Target, the FeoA domain protein from Alienimonas: MPLAPVSAPGDSDHVPCPTAQALADGTLIPLDLLRTGESGTVAEILGDAPAVHRLEELGLRIGAAVSVLREGPPALLALGSQRFCFRPDSGTMVLVALAPA

Starting nanobody, numbered sequentially along its chain: EVQLVESGGGLVQAGGSLRLSCAASGSQRDLKQFRWYRQAPGKQRELVASILLTHRPHYVDSVKGRFTISRDNAENTLYLQMNSLKPEDTAVYYCWDFNPWTTQLGYWGQGTQVTVSS

Predicted complex (target, then binder):
């Protein structure tokens, strides 16, 4: 699994969560919140291992370029030459570094 | 440690309006993305709207133009203004805030009931 586990609070003495910081400053945006015409690179995939593996089998891997052809739900995504309907699951989150407009 | 408390639900006739509030308290670290979900009887919980710290809103198609999400960062409060309500908007409405240290990736509120009569 390319996604590293997120540490619980207090596990390693006050270690900041980079994912939460990146969401707070707008560096990362959840894939399901991208608008039509936006694109970016998958930076993190959060969730339990079976759900993450299913997303990775579809091509949603860290480093993958993704574009939103139609915002959802379900969103129509482009991953290279492939098209997918993406519906968010409450137990997973795909985080995207948004490309400059 | 983070607590989310929804309020503002109630019974309203179709075409009416309600304003939901969600007050967030507790630790200030890492609490930067808010969402409203709803769950109608016998259905799965579904996203309604979300708002980022940058105030960028997102809405599902069924509520676009009728609902407005907003946030007050000084009061740490999330709002959902619901206009032109329809009977299909009847549900328990939940607020949610991101937390990657939970199995649900966030904290849930207890919910507030919205009932729209025809």
């Amino acid at each position: 699994m390319p996604l590293a586990p997120v540490s619980a609070p207090g596990d390693s003495d006050h270690v900041p969560c980079p994912t939460a910081q990146a969401l707070a400053d707008g560096t990362l945006i959840p894939l399901d919140l991208l608008r039509t015409g936006e694109s970016g690179t998958v930076a993190e995939i959060l969730g339990d291992a079976p759900a993450v593996h299913r997303l990775e089998e579809l091509g949603l891997r860290i480093g993958a370029a993704v574009s939103v052809l139609r915002e959802g739900p379900p969103a129509l995504l482009a991953l290279g030459s492939q098209r997918f309907c993406f519906r968010p699951d409450s137990g997973t989150m795909v985080l995207v570094a948004l490309a400059p407009a | 440690e983070v607590q989310l408390v929804e309020s503002g639900g109630g019974l309203v006739q179709a075409g009416g309006s309600l304003r939901l509030s969600c007050a967030a308290s507790g630790s200030q670290r890492d609490l930067k993305q808010f969402r409203w979900y709803r769950q109608a009887p016998g259905k799965q919980r579904e996203l309604v709207a979300s708002i980022l710290l940058t105030h960028r809103p997102h809405y599902v198609d069924s509520v676009k133009g009728r609902f407005t999400i907003s946030r007050d960062n000084a009061e740490n409060t999330l709002y959902l203004q619901m206009n032109s309500l329809k009977p299909e908007d009847t549900a328990v409405y939940y607020c949610w805030d991101f937390n990657p240290w939970t199995t649900q990736l966030g904290y849930w509120g207890q919910g507030t009931q919205v009932t729209v009569s025809s």

Every structure and effect on binding described here was computed by a predictive model, not measured.

## Variant 1

Replacing Pro100 to Thr and Gln104 to Asn, both in CDR3, was expected to hurt binding. Pro100 had rested against target Cys17, while Gln104 only grazed target Ser90. The variant could not be placed reliably, leaving the cause unclear.

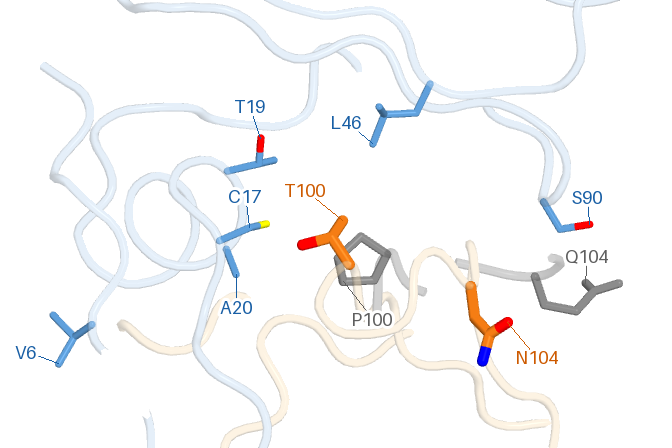
Pro100 to Thr and Gln104 to Asn near target Cys17 and Ser90, with old side chains gray, new ones orange and target residues blue. These views use one predicted model apiece and draw its polar contacts as dashes; a bond that most other predictions lack is treated as absent in the text.

## Variant 2

Gly106 to Phe, in CDR3, greatly increased predicted affinity and became the running best. Glycine had made no lasting contact, whereas the ring lay against target Gly91, Thr92 and Met93, probably covering unused surface. The pose shifted, and binder Arg35 and Trp96 gained hydrogen bonds to the backbone of target Asp89 and Ser90, respectively. Binder Ser50 and Leu105 lost some packing.

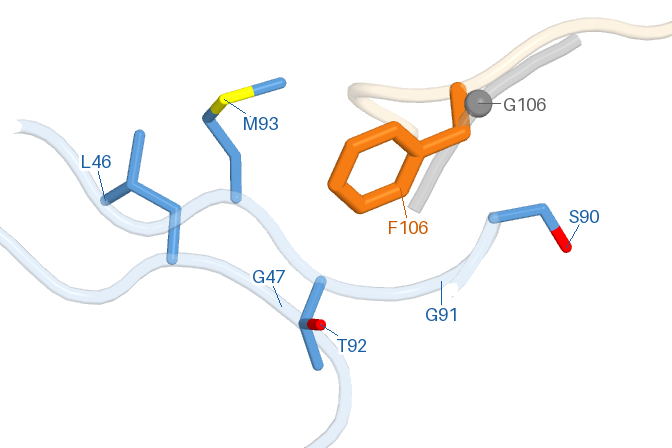
Gly106 to Phe beside target Gly91, Thr92 and Met93, with the old binder laid onto the new pose.

## Variant 3

The calculation disfavored Arg56 to Tyr, in CDR2. The arginine had formed a salt bridge with target Glu38, despite lying near the positive target Arg35. Tyrosine leaned against that Arg35 but gave up the bridge, which apparently mattered more than relieving the repulsion.

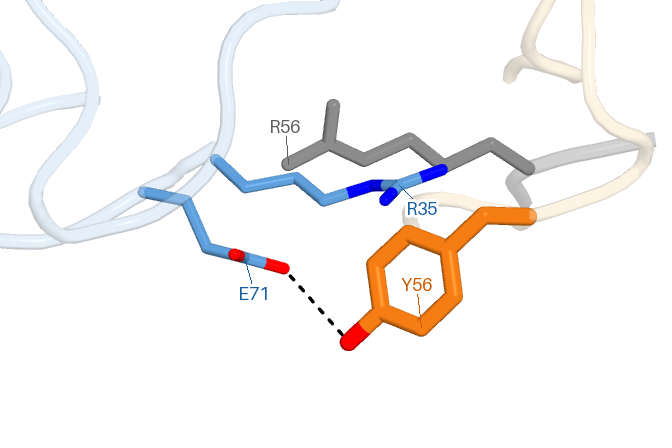
Arg56 to Tyr near target Arg35 and Glu71, with the old binder laid onto the new pose.

## Variant 4

Together, Leu31 to Ile in CDR1 and His55 to Asp in CDR2 were expected to help, and both were kept. Neither position contacted the target consistently, before or after. Binder His58 gained a hydrogen bond to the backbone of target Leu33, so the benefit may have been indirect.

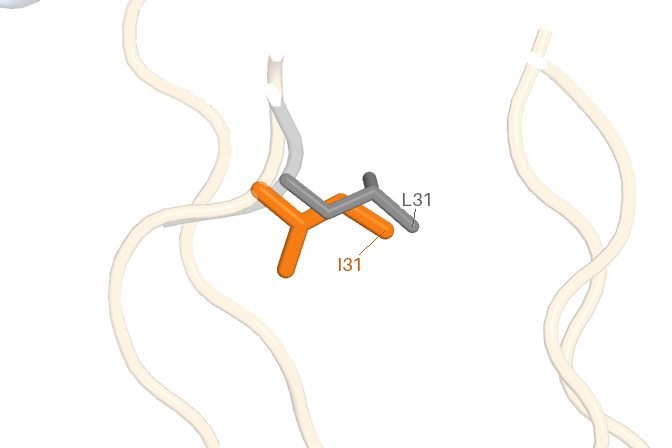
Leu31 to Ile, with no target residue close enough to draw.

## Variant 5

With Pro100 to Leu, predicted affinity decreased. Proline had nestled against target Ala20 and Leu23, in a helix; leucine met Thr19 and Ala20 instead. Binder Trp101 left target Cys17, and His58 lost its new hydrogen bond. Proline's rigid ring may have been holding CDR3 in shape.

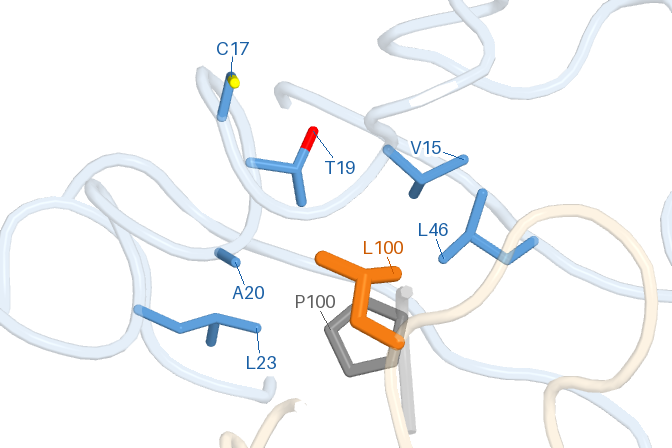
Pro100 to Leu among target Cys17, Thr19, Ala20 and Leu23.

## Variant 6

Pro100 to Ala was also disfavored by the calculation. Alanine reached only target Ala20, binder Trp101 again left target Cys17, and binder Arg56 and His58 lost hydrogen bonds to the target backbone. Since both larger and smaller residues fell short, proline's shape seemed more important than size alone.

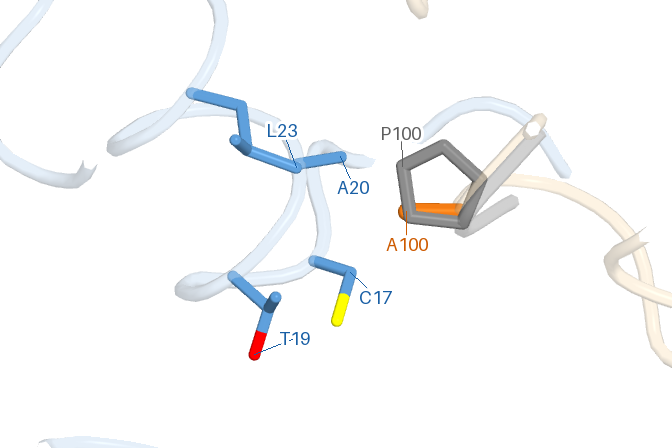
Pro100 to Ala near target Ala20 and Leu23.

## Variant 7

Arg56 to Lys was expected to hurt substantially. Arginine had touched target Ile29, hydrogen-bonded to the Leu33 backbone and paired with Glu38. Lysine made only a backbone hydrogen bond to target Arg35, and binder His58 lost hydrogen bonds too. Charge alone appeared insufficient without arginine's reach and branched hydrogen-bonding tip.

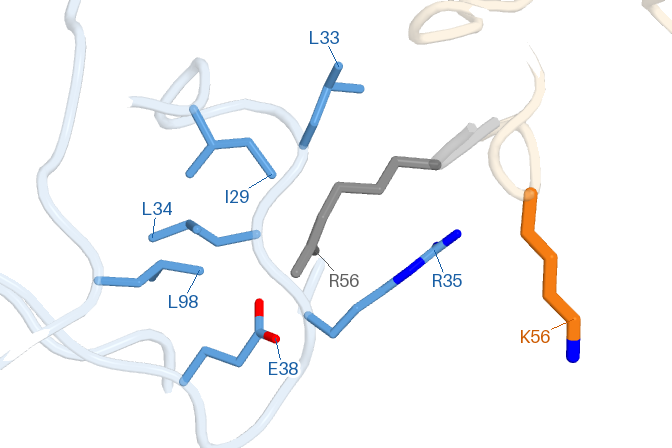
Arg56 to Lys among target Ile29, Leu33, Arg35 and Glu38.

## Variant 8

Predicted affinity fell sharply with Trp96 to Val, in CDR3. Tryptophan had pressed against target Ser90 and hydrogen-bonded to its backbone. Valine is much smaller and has no side-chain donor, which may explain why the model found no convincing arrangement.

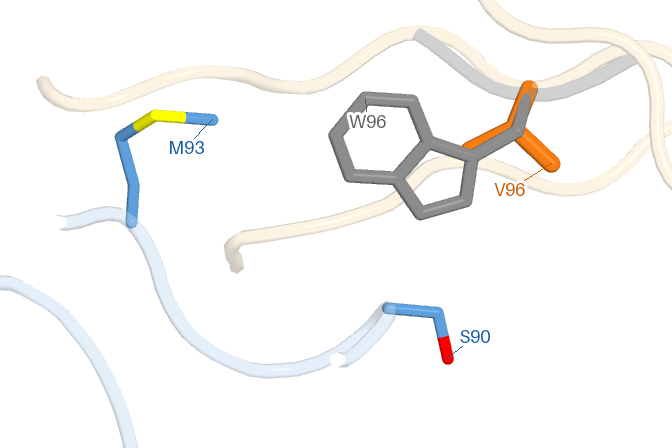
Trp96 to Val near target Ser90 and Met93, with the variant laid onto the earlier pose.

## Variant 9

Pro57 to Leu in CDR2, with Trp101 to Thr in CDR3, increased predicted affinity, giving a new running best. Position 57 stayed peripheral, brushing target Leu33 instead of Arg35. Threonine retained target Cys17 but dropped tryptophan's contacts with Pro16 and Ala20. Binder His58 gained target Pro73 while losing its bond to Leu33. These contacts did not readily explain the gain.

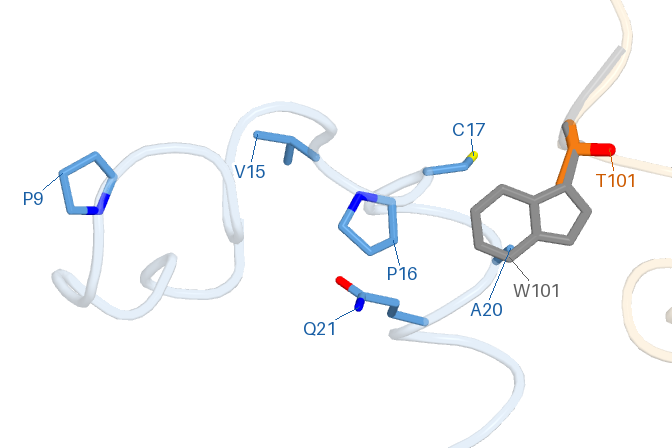
Trp101 to Thr near target Pro16, Cys17 and Ala20.

## Variant 10

Gln33 to Trp in CDR1 and Ser50 to His in CDR2 were jointly disfavored by the calculation. Glutamine had hydrogen-bonded to target Asp32 and touched Leu33; tryptophan met Leu23 and Pro30 instead. Where serine had hardly reached, histidine took over both of glutamine's partners. However, binder Lys32 and Phe98 lost target Leu23, suggesting that the added bulk displaced useful packing.

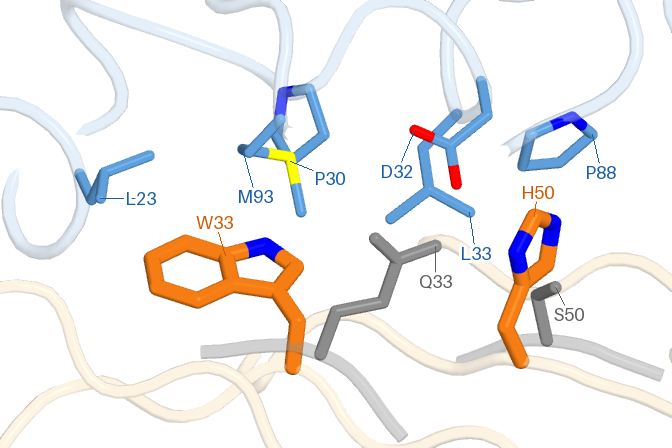
Gln33 to Trp and Ser50 to His around target Leu23, Pro30, Asp32 and Leu33.

## Variant 11

A large decrease in predicted affinity followed Arg35 to Asn in CDR1, combined with Arg56 to Trp. The binder's salt bridges to target Asp32 and Glu38 both disappeared. In a different pose, asparagine skimmed target Leu23 and Ala24, and tryptophan lay against Pro16, Gln21 and Ala24. The arginines probably helped orient the nanobody, though their contributions were not separated.

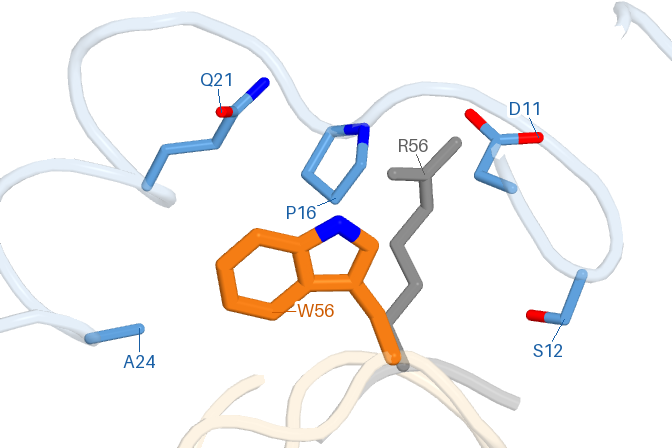
Arg56 to Trp near target Pro16, Gln21 and Ala24, with the old binder laid onto the new pose.

## Variant 12

The calculation strongly disfavored Pro100 to Arg with Leu105 to Phe, both in CDR3. Arginine abandoned proline's partners, target Thr19 and Ala20, for Asp11. Phenylalanine kept leucine's contact with target Leu46 and added Gly47. Losing proline was a plausible cause, but either replacement could have contributed.

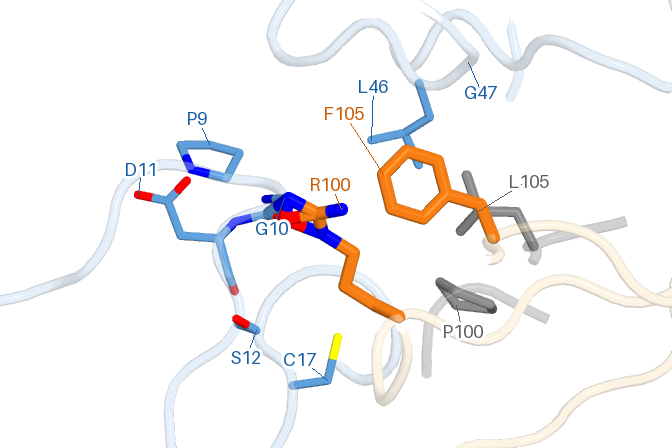
Pro100 to Arg and Leu105 to Phe near target Asp11, Leu46 and Gly47.

## Variant 13

Asp55 to Glu, paired with Pro100 to Leu, was expected to hurt. Asp55 had formed a backbone hydrogen bond with target Arg35, which glutamate scarcely contacted. Leucine preserved proline's contacts with target Thr19 and Ala20, so the lost bond or a looser CDR3 may have been responsible.

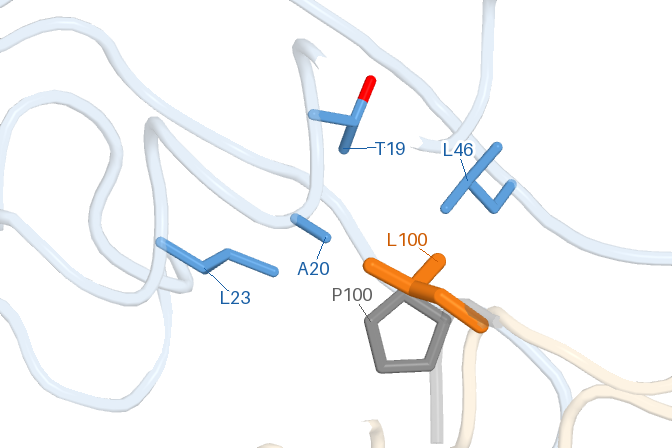
Pro100 to Leu beside target Thr19 and Ala20.

## Variant 14

His58 to Arg in CDR2 and Phe98 to Glu in CDR3 together lowered predicted affinity steeply. Histidine had lain against target Gly72 and Pro73, hydrogen-bonding to the Gly72 backbone. Phenylalanine had covered target Leu23, Leu46 and Met93, a hydrophobic patch ill suited to a charge. No dependable pose emerged.

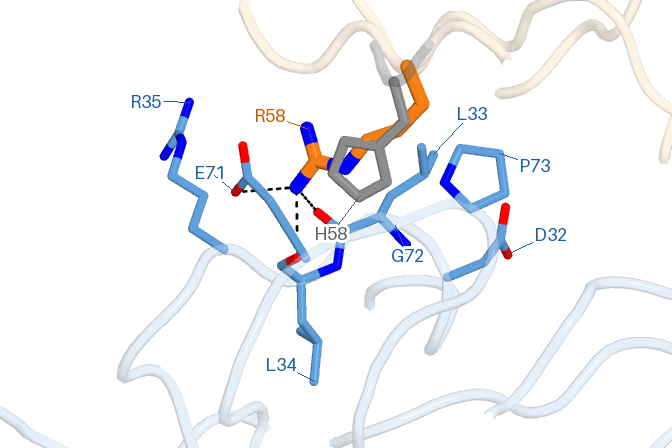
His58 to Arg near target Glu71, Gly72 and Pro73.

## Variant 15

Alone, His58 to Arg was favored by the calculation and became the running best. Arginine gave up histidine's bond to target Gly72 but hydrogen-bonded to the backbone of Asp32, Leu33 and Leu34 and formed a salt bridge with Glu71. Its long, donor-rich side chain seemed well suited to spanning these two loops. This implicated Phe98 to Glu in the previous decline.

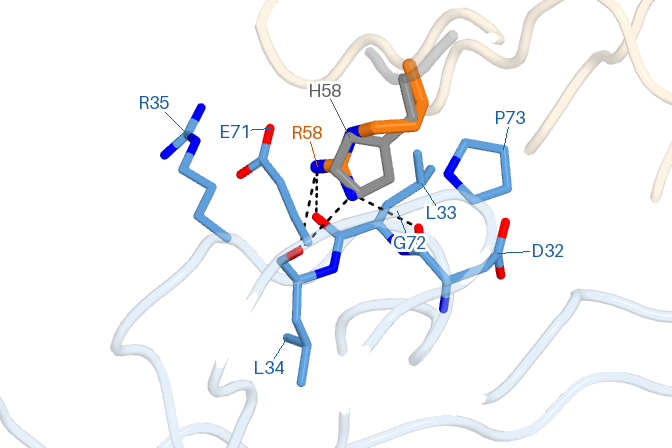
His58 to Arg among target Asp32, Leu33, Leu34 and Glu71.

## Variant 16

Arg58 to Phe with Tyr59 to Val, both in CDR2, left predicted affinity essentially unchanged and was not kept. Phenylalanine traded arginine's hydrogen bonds and salt bridge for packing against target Asp32, Leu33 and Pro73. Valine lost tyrosine's faint contact with target Gly72 and Pro73, while binder Val60 gained Pro73. Nonpolar contact may have offset the lost polar bonds.

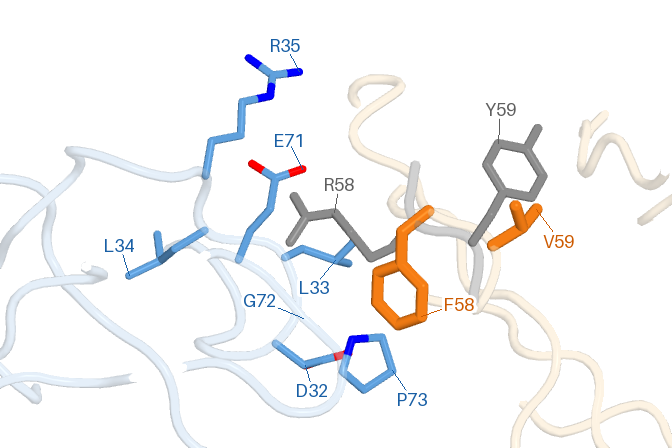
Arg58 to Phe and Tyr59 to Val near target Asp32, Leu33 and Pro73.

## What the predictions favored

Variant 15 was the best overall, with a confidently modelled interface and far higher predicted affinity than the start: EVQLVESGGGLVQAGGSLRLSCAASGSQRDIKQFRWYRQAPGKQRELVASILLTDRLRYVDSVKGRFTISRDNAENTLYLQMNSLKPEDTAVYYCWDFNPTTTQLFYWGQGTQVTVSS

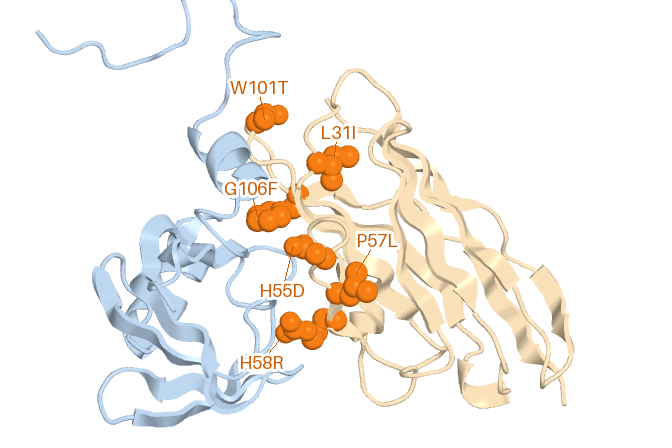
The final complex, with the target pale blue, the binder pale orange and the changed side chains as orange spheres.

The predictions favored large aromatic residues in CDR3: Phe106 against target Gly91 to Met93, Phe98 over target Leu23, Leu46 and Met93, and Trp96 hydrogen-bonded to target Ser90. Proline was preferred at binder position 100, against the target helix.

On the polar side, they favored binder Arg56 paired with target Glu38 and binder Arg58 linking target Glu71 to the backbone of residues 32 to 34, although phenylalanine at 58 was tolerated alongside Val59. Binder Arg35 paired with target Asp32 but was never tested alone. Ile31, Asp55, Leu57 and Thr101 arrived in pairs, so their individual value remained unknown.

The calculation argued against replacing Arg56, even with lysine, giving up Pro100, shrinking Trp96, putting a negative charge at 98, or enlarging binder positions 33 and 50 together.